# Interface edits in a minibinder against UreE

The target was the urease accessory protein UreE from *Actinomyces naeslundii*.

Target sequence: MIIESISGNIHDLPGEDLEDVHVESVVLPLADLTKRIQRVRSDHGTELGIRLAPGAPDLREGDILLRNERGIVVVRLEPTDVLVIAPVTVREMGVVAHNLGNRHLPAQFFGPAEPFPGLEGHDGVMVIQYDHTAEHYLEHLGVRHARMERSMPVPFRHAEHTH

Starting binder: SFEAELRARARAEFEKLSDAEIDEQIALYIRLLRESGYKDKIARIILDVLLRIRDKRRREAAQ

Predicted complex (target, then binder):
């Protein structure tokens, strides 16, 4: 079966109780959300082809690939292997973010209210996809960090300023 | 039914876990399911429970 368009997203539906609905989950790593053409397999072993138009939006966690009388097939984002970096001063954050940015490592930033295990009391973090060279750099500098599996809210993206 | 009882027990057990521990369990059960060629029905059920807990916690955090 070939899926050429997305039928909606389960997270856009208010108060939906999926307990009574047959749900098959297509579990994808974060990097695969940008692939418009791919073969995928549901948690029930069902194989599907995805073939989205070049201008279509990227896949998202909760996207409905198929909806029929039997149930739904939904995209699920697997946790990402990340490096969470918790510098203790603004200067230290600036040094690290500039260095890792120069290496073209896309990052997401979170404030002190967001919990990260092993980094309690942090003043804000920089999160990147795990990279062993970045880890080595942080160890050399003695910068506080942790490696973990994390469900990321959005894909990692490079900043674009081209018109 | 066996499935209903399994879901209830898994839910009660996993609701005690932190968000980080939930993510670790999701990653584990994805690997188990893939290693079985998607034939491990118990792993599939447990993964579904974990994903629904993650969905619920995300909705509550957004409010």
């Amino acid at each position: 079966m070939i899926i050429e368009s997305i039928s909606g997203n389960i997270h856009d539906l208010p108060g939906e109780d999926l307990e009574d609905v047959h749900v098959e989950s297509v579990v994808l790593p974060l990097a695969d959300l940008t692939k418009r053409i791919q073969r995928v397999r549901s948690d029930h072993g069902t194989e599907l082809g995805i073939r989205l138009a070049p201008g279509a939006p990227d896949l998202r966690e909760g996207d409905i690939l198929l909806r029929n009388e039997r149930g739904i097939v939904v995209v699920r984002l697997e946790p990402t292997d990340v490096l969470v970096i918790a510098p203790v001063t603004v200067r230290e954050m600036g040094v690290v973010a500039h260095n890792l940015g120069n290496r073209h490592l896309p990052a997401q930033f979170f404030g002190p209210a967001e919990p990260f295990p092993g980094l309690e009391g942090h003043d804000g973090v920089m999160v990147i996809q795990y990279d062993h060279t970045a880890e080595h750099y942080l160890e050399h500098l003695g910068v506080r960090h942790a490696r973990m599996e994390r469900s990321m809210p959005v894909p990692f993206r490079h900043a674009e300023h081209t018109h | 039914s066996f499935e209903a009882e399994l879901r209830a027990r898994a839910r009660a057990e996993f609701e005690k876990l932190s968000d980080a521990e939930i993510d670790e369990q999701i990653a584990l059960y994805i690997r188990l399911l893939r290693e079985s060629g998607y034939k491990d029905k118990i792993a599939r059920i447990i993964l579904d429970v974990l994903l629904r807990i993650r969905d619920k916690r995300r909705r509550e955090a957004a409010q």

All structures and changes in binding described here were computed, and none was measured.

## Binder helices 2 and 3

The first design, R44Y in binder helix 3, showed far poorer predicted binding. Arginine had rested against D43 and H44 in a target loop, whereas with tyrosine the binder could not be placed reliably. The rigid ring may have fitted poorly there, and the starting binder remained the parent sequence.

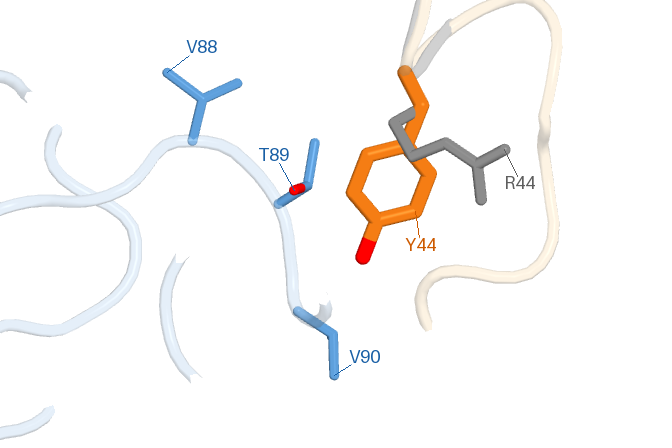
R44Y near target V88, T89 and V90, with the old binder laid onto the new pose, the old side chain gray, the new one orange and target residues blue. In every panel, a dashed line is a polar contact in that particular model; a bond that most other predictions lack is treated as absent in the text.

Modeling suggested that, upon E24Q and Y29H in helix 2, the binder gained affinity for the target. Neither position held a steady target contact before or after, so the contacts did not explain the gain, and neither edit could be credited alone. Both entered the parent sequence.

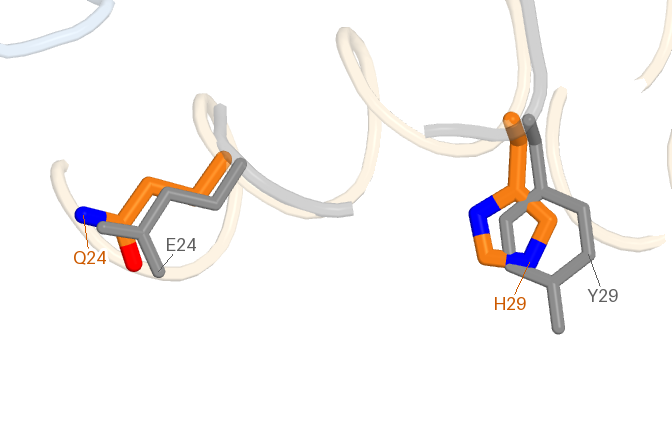
E24Q and Y29H, with no target residue close enough to be drawn.

## Helix 3 at target R76 and the D43 loop

L51W seemed to leave predicted affinity slightly higher. Like leucine, tryptophan lay against R76 on a target strand, where a broad aromatic ring might suit the flat, charged end of arginine. Elsewhere, binder D23 gained a salt bridge to target R150, while binder L33 and R34 lost contact with target D43 and V27, respectively. The edit was carried forward.

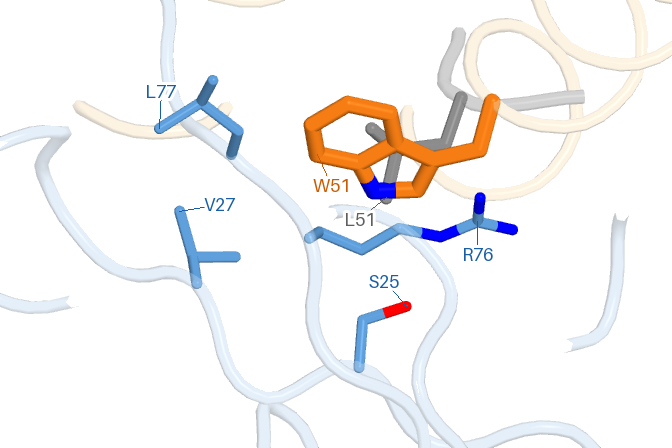
L51W with target S25, V27, R76 and L77.

The design combining W51F and R54Q showed essentially unchanged predicted binding. Phenylalanine reached target S25 and V27 as well as R76, while position 54 exchanged a salt bridge with target E61 for a hydrogen bond to target S151. The edits may have offset each other or each mattered little, and neither was kept.

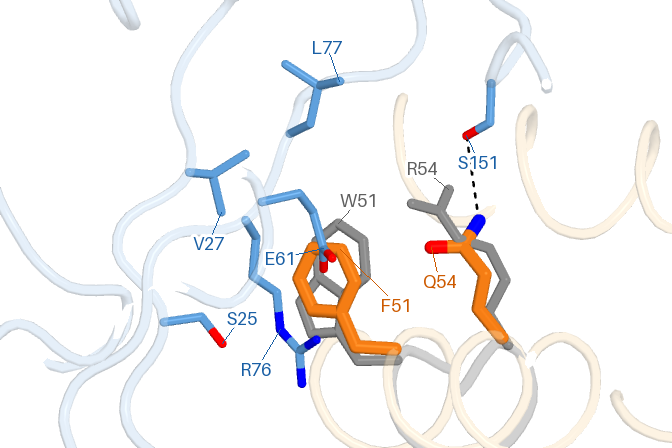
W51F and R54Q with target S25, V27, E61, R76 and S151.

Upon R44P, the binder was predicted to gain a little affinity. Proline kept the contact with target D43 but not H44, and binder L33 and R34 recovered their contacts with target D43 and the V27 backbone. A compact, constrained residue may have seated this region better than arginine or the bulky tyrosine. R44P joined the parent sequence.

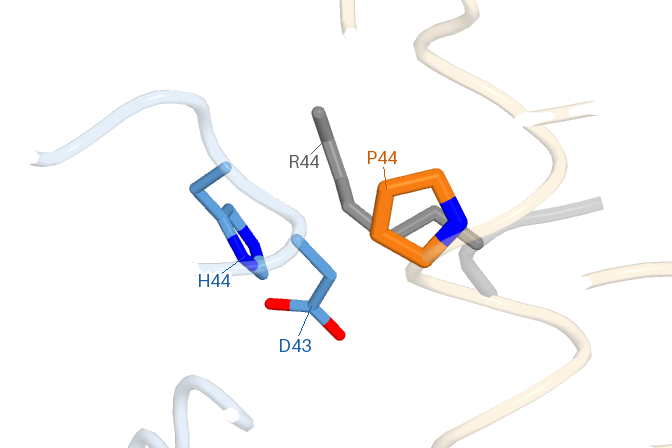
R44P beside target D43 and H44.

W51F alone appeared to leave computed affinity about where it was. Phenylalanine again added target S25 and V27 to the existing R76 contact, so touching more of the target brought no evident benefit. Tryptophan was retained.

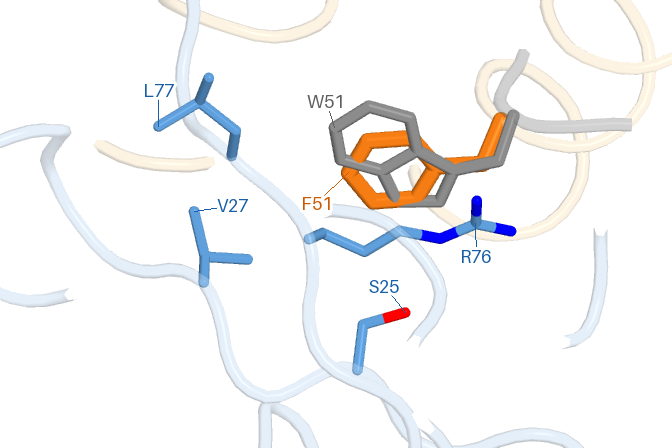
W51F with target S25, V27, R76 and L77.

## The surfaces around target P117, R76 and V23

The design carrying A20E and D55S showed poorer predicted binding. In helix 2, alanine had touched target P117 and R150; glutamate lay against target P115 and P117 and formed a salt bridge with R150, while binder D23 lost its own. In helix 3, serine gave up aspartate's salt bridge to target R76 and only grazed that residue and target H11. The new charge pair may merely have displaced an existing one while the R76 pair was sacrificed, although the edits were not separated. Neither was kept.

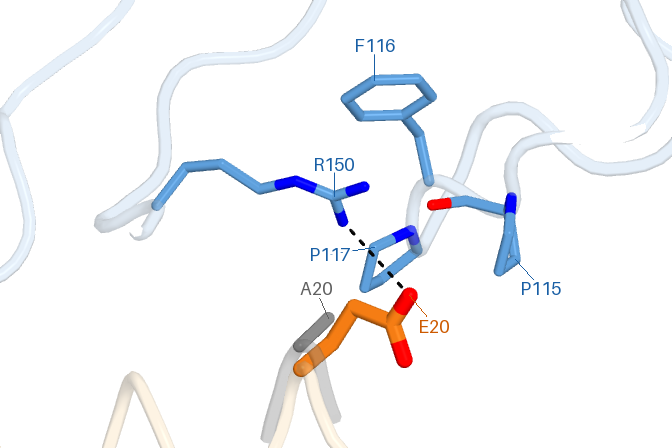
A20E with target P115, F116, P117 and R150.

Modeling suggested that the binder retained its affinity upon A20Q. Glutamine stayed against target P117, traded R150 for M148 and hydrogen-bonded to the target backbone at E149. Binder D23 again lost its salt bridge to target R150, suggesting that this loss alone did not account for the preceding result. The parent sequence kept alanine.

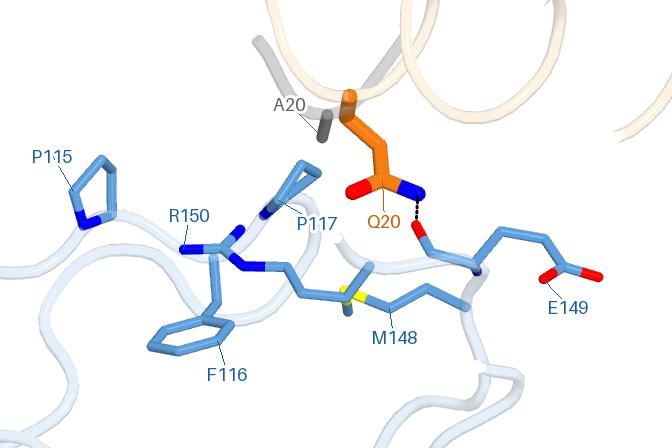
A20Q with target P117, M148, E149 and R150.

D48N in helix 3 seemed to leave predicted affinity unchanged. Both aspartate and asparagine only brushed target V23, so the charge probably mattered little at this peripheral position. The edit was not adopted.

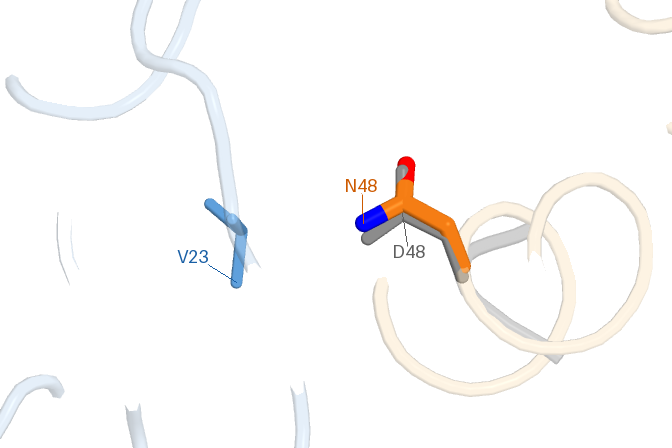
D48N beside target V23.

The A20Y and R58V design showed much the same modeled binding as the parent sequence. Tyrosine kept alanine's contacts with target P117 and R150 and added M148. Valine met target V154, whereas arginine had only skimmed target S151 and M152. Position 20 apparently had room for a large ring, but the pair offered no advantage and was set aside.

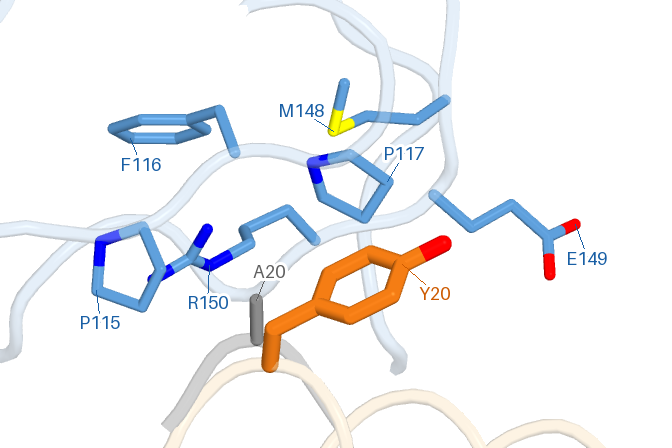
A20Y with target P117, M148, E149 and R150.

## The region of target R76 to P79 and E149 to S151

Upon A27W and R34H in helix 2, the binder lost predicted affinity. Tryptophan preserved alanine's contacts with target P79 and E149, added E78 and hydrogen-bonded to E149. Histidine, however, scarcely reached target E78, whereas arginine had formed a salt bridge with it and a hydrogen bond to the target backbone at V27. Losing arginine's reach and charge was a plausible cause, though the bulk at position 27 could also have contributed. Both edits were discarded.

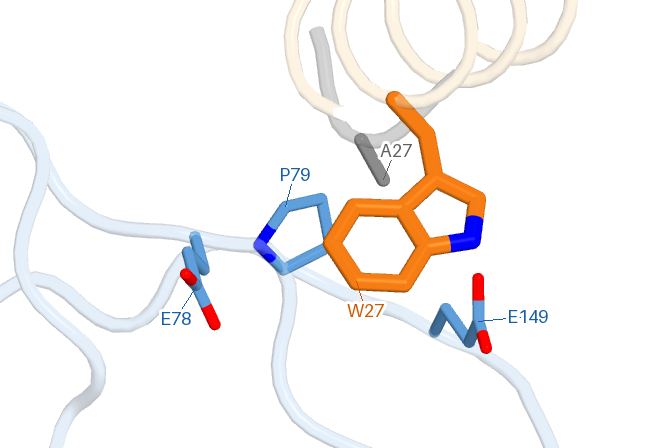
A27W with target E78, P79 and E149.

Together, R54E and D55W appeared to leave computed affinity lower. Binder R54 had paired with target E61 and hydrogen-bonded to target S151, but glutamate made only faint contact with S151. Tryptophan settled against target I10 and L18 in place of aspartate's salt bridge to target R76. The new hydrophobic contacts perhaps could not replace the complementary charges, and the parent sequence stood.

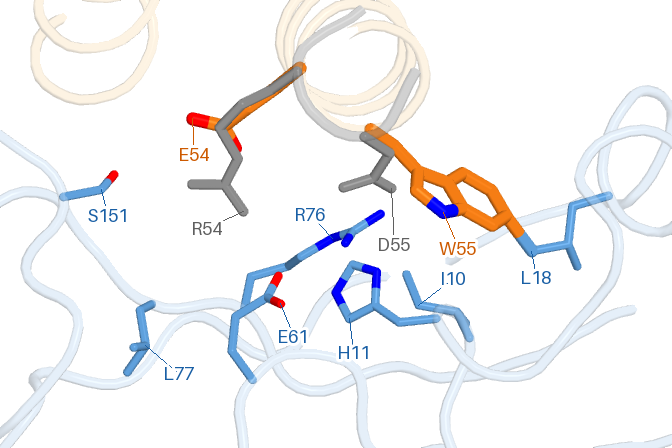
R54E and D55W with target I10, L18, E61, R76 and S151.

The design with S18W and D23Q showed roughly unchanged predicted binding. Serine, in a binder loop, had lightly touched target P115, and tryptophan found no steady partner. Glutamine kept a hydrogen bond to target S151 but lost aspartate's other contacts there and its salt bridge to target R150, which again looked dispensable. Neither edit was retained.

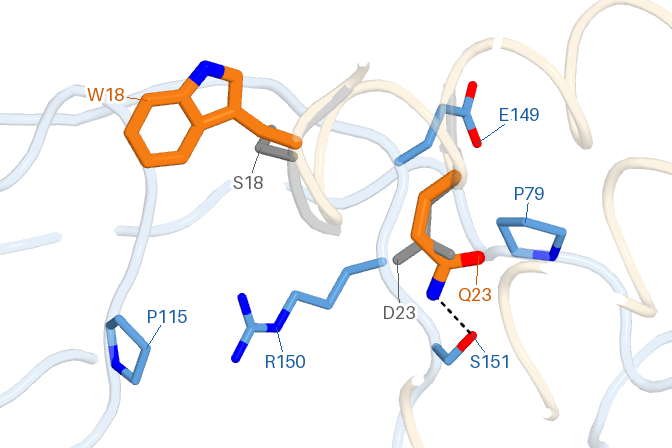
S18W and D23Q with target P79, P115, R150 and S151.

Modeling suggested that, upon the reversion W51L, the binder retained its affinity. Leucine lay against target R76 as tryptophan had, although binder D23 lost its contact with target R150. The slight earlier advantage of tryptophan was therefore uncertain, or dependent on the surrounding sequence, which now included P44. W51 stayed in the parent sequence.

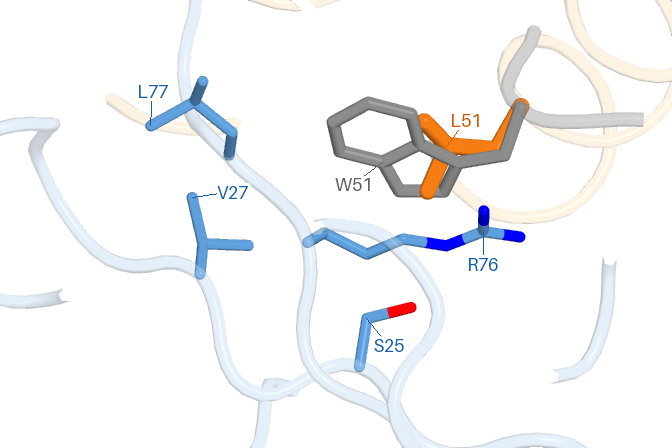
W51L with target S25, V27, R76 and L77.

## The target loops at S151 and D43

D23H with P44V seemed to leave predicted affinity lower. Histidine shifted to target P79 and E149, hydrogen-bonding to the E149 backbone and abandoning aspartate's interactions with target R150 and S151. Valine touched target D43 just as proline had. Comparison with D23Q pointed to the lost hydrogen bonding to S151, but removing proline's backbone constraint might also have mattered. The pair was not carried forward.

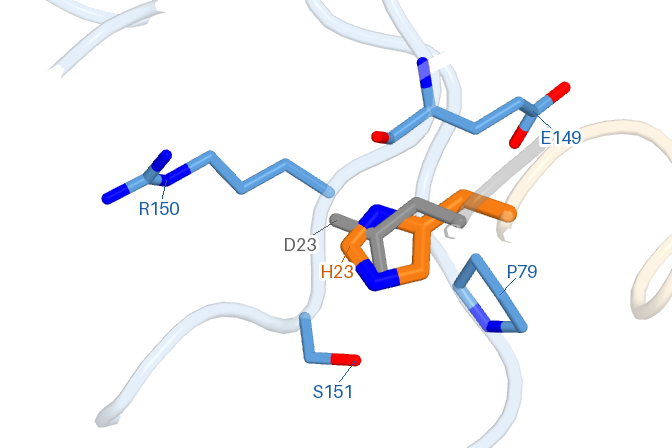
D23H with target P79, E149, R150 and S151.

The P44R and R54Q design showed slightly poorer predicted binding. The restored arginine kept the contact with target D43 and also touched and hydrogen-bonded to target H44, while binder R34 lost its bond to the backbone of target V27. Glutamine held target S151 but gave up the salt bridge to target E61. Since R54Q had been tolerated alongside W51F, the small decline was consistent with undoing R44P, although this design did not isolate it. Neither edit was kept.

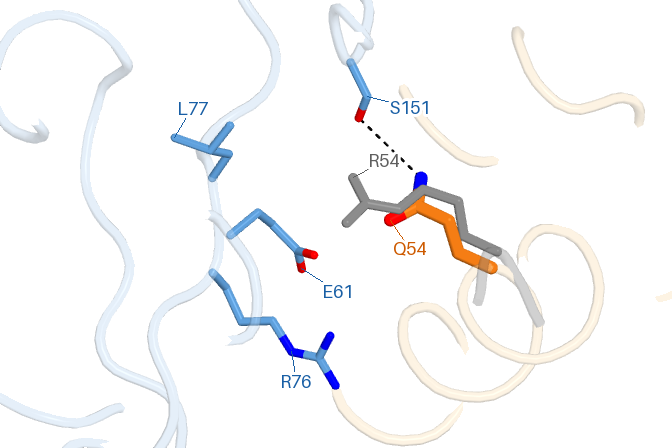
R54Q with target E61, R76, L77 and S151.

## The interface as a whole

The best design carried E24Q, Y29H, R44P and L51W. It was predicted to bind far better than the starting binder, with a confidently modeled interface.

Final sequence: SFEAELRARARAEFEKLSDAEIDQQIALHIRLLRESGYKDKIAPIILDVLWRIRDKRRREAAQ

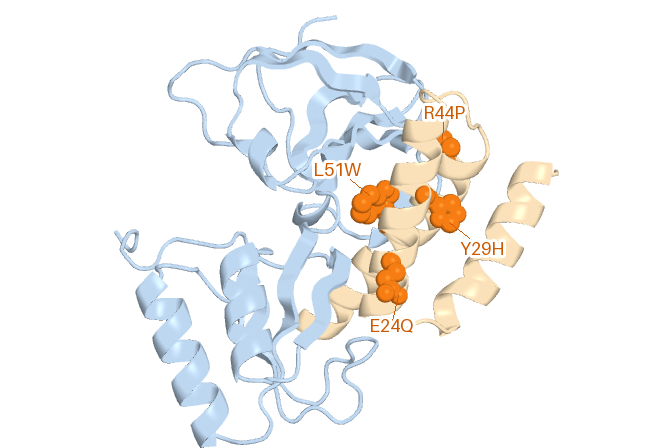
The final complex, with the target pale blue, the binder pale orange and the side chains that differ from the start shown as orange spheres.

The predictions favored a binder that engaged UreE through helices 2 and 3 and the loop between them. Nonpolar binder residues I26, A27 and I30 covered the surface around target V27, E78 and P79, while binder L33 and Y38 met the region of target D43. These contacts were modeled but never tested individually. Complementary charges surrounded them, with binder R31, R34, R54 and D55 pairing with target E149, E78, E61 and R76, respectively.

Among the edited binder positions, the predictions favored proline at 44 and the combination of Q24 and H29, despite that pair's lack of steady target contacts. Position 23 appeared to want a side chain able to hydrogen-bond to target S151, such as aspartate or glutamine. Position 51 accepted leucine, phenylalanine or tryptophan, and position 20 accepted uncharged residues of varied size. The clearest thing to avoid was tyrosine at 44. On the weaker evidence of paired edits, the predictions also favored keeping arginine at 34 and aspartate at 55, and avoiding glutamate at 20 or 54, histidine at 23 and tryptophan at 27.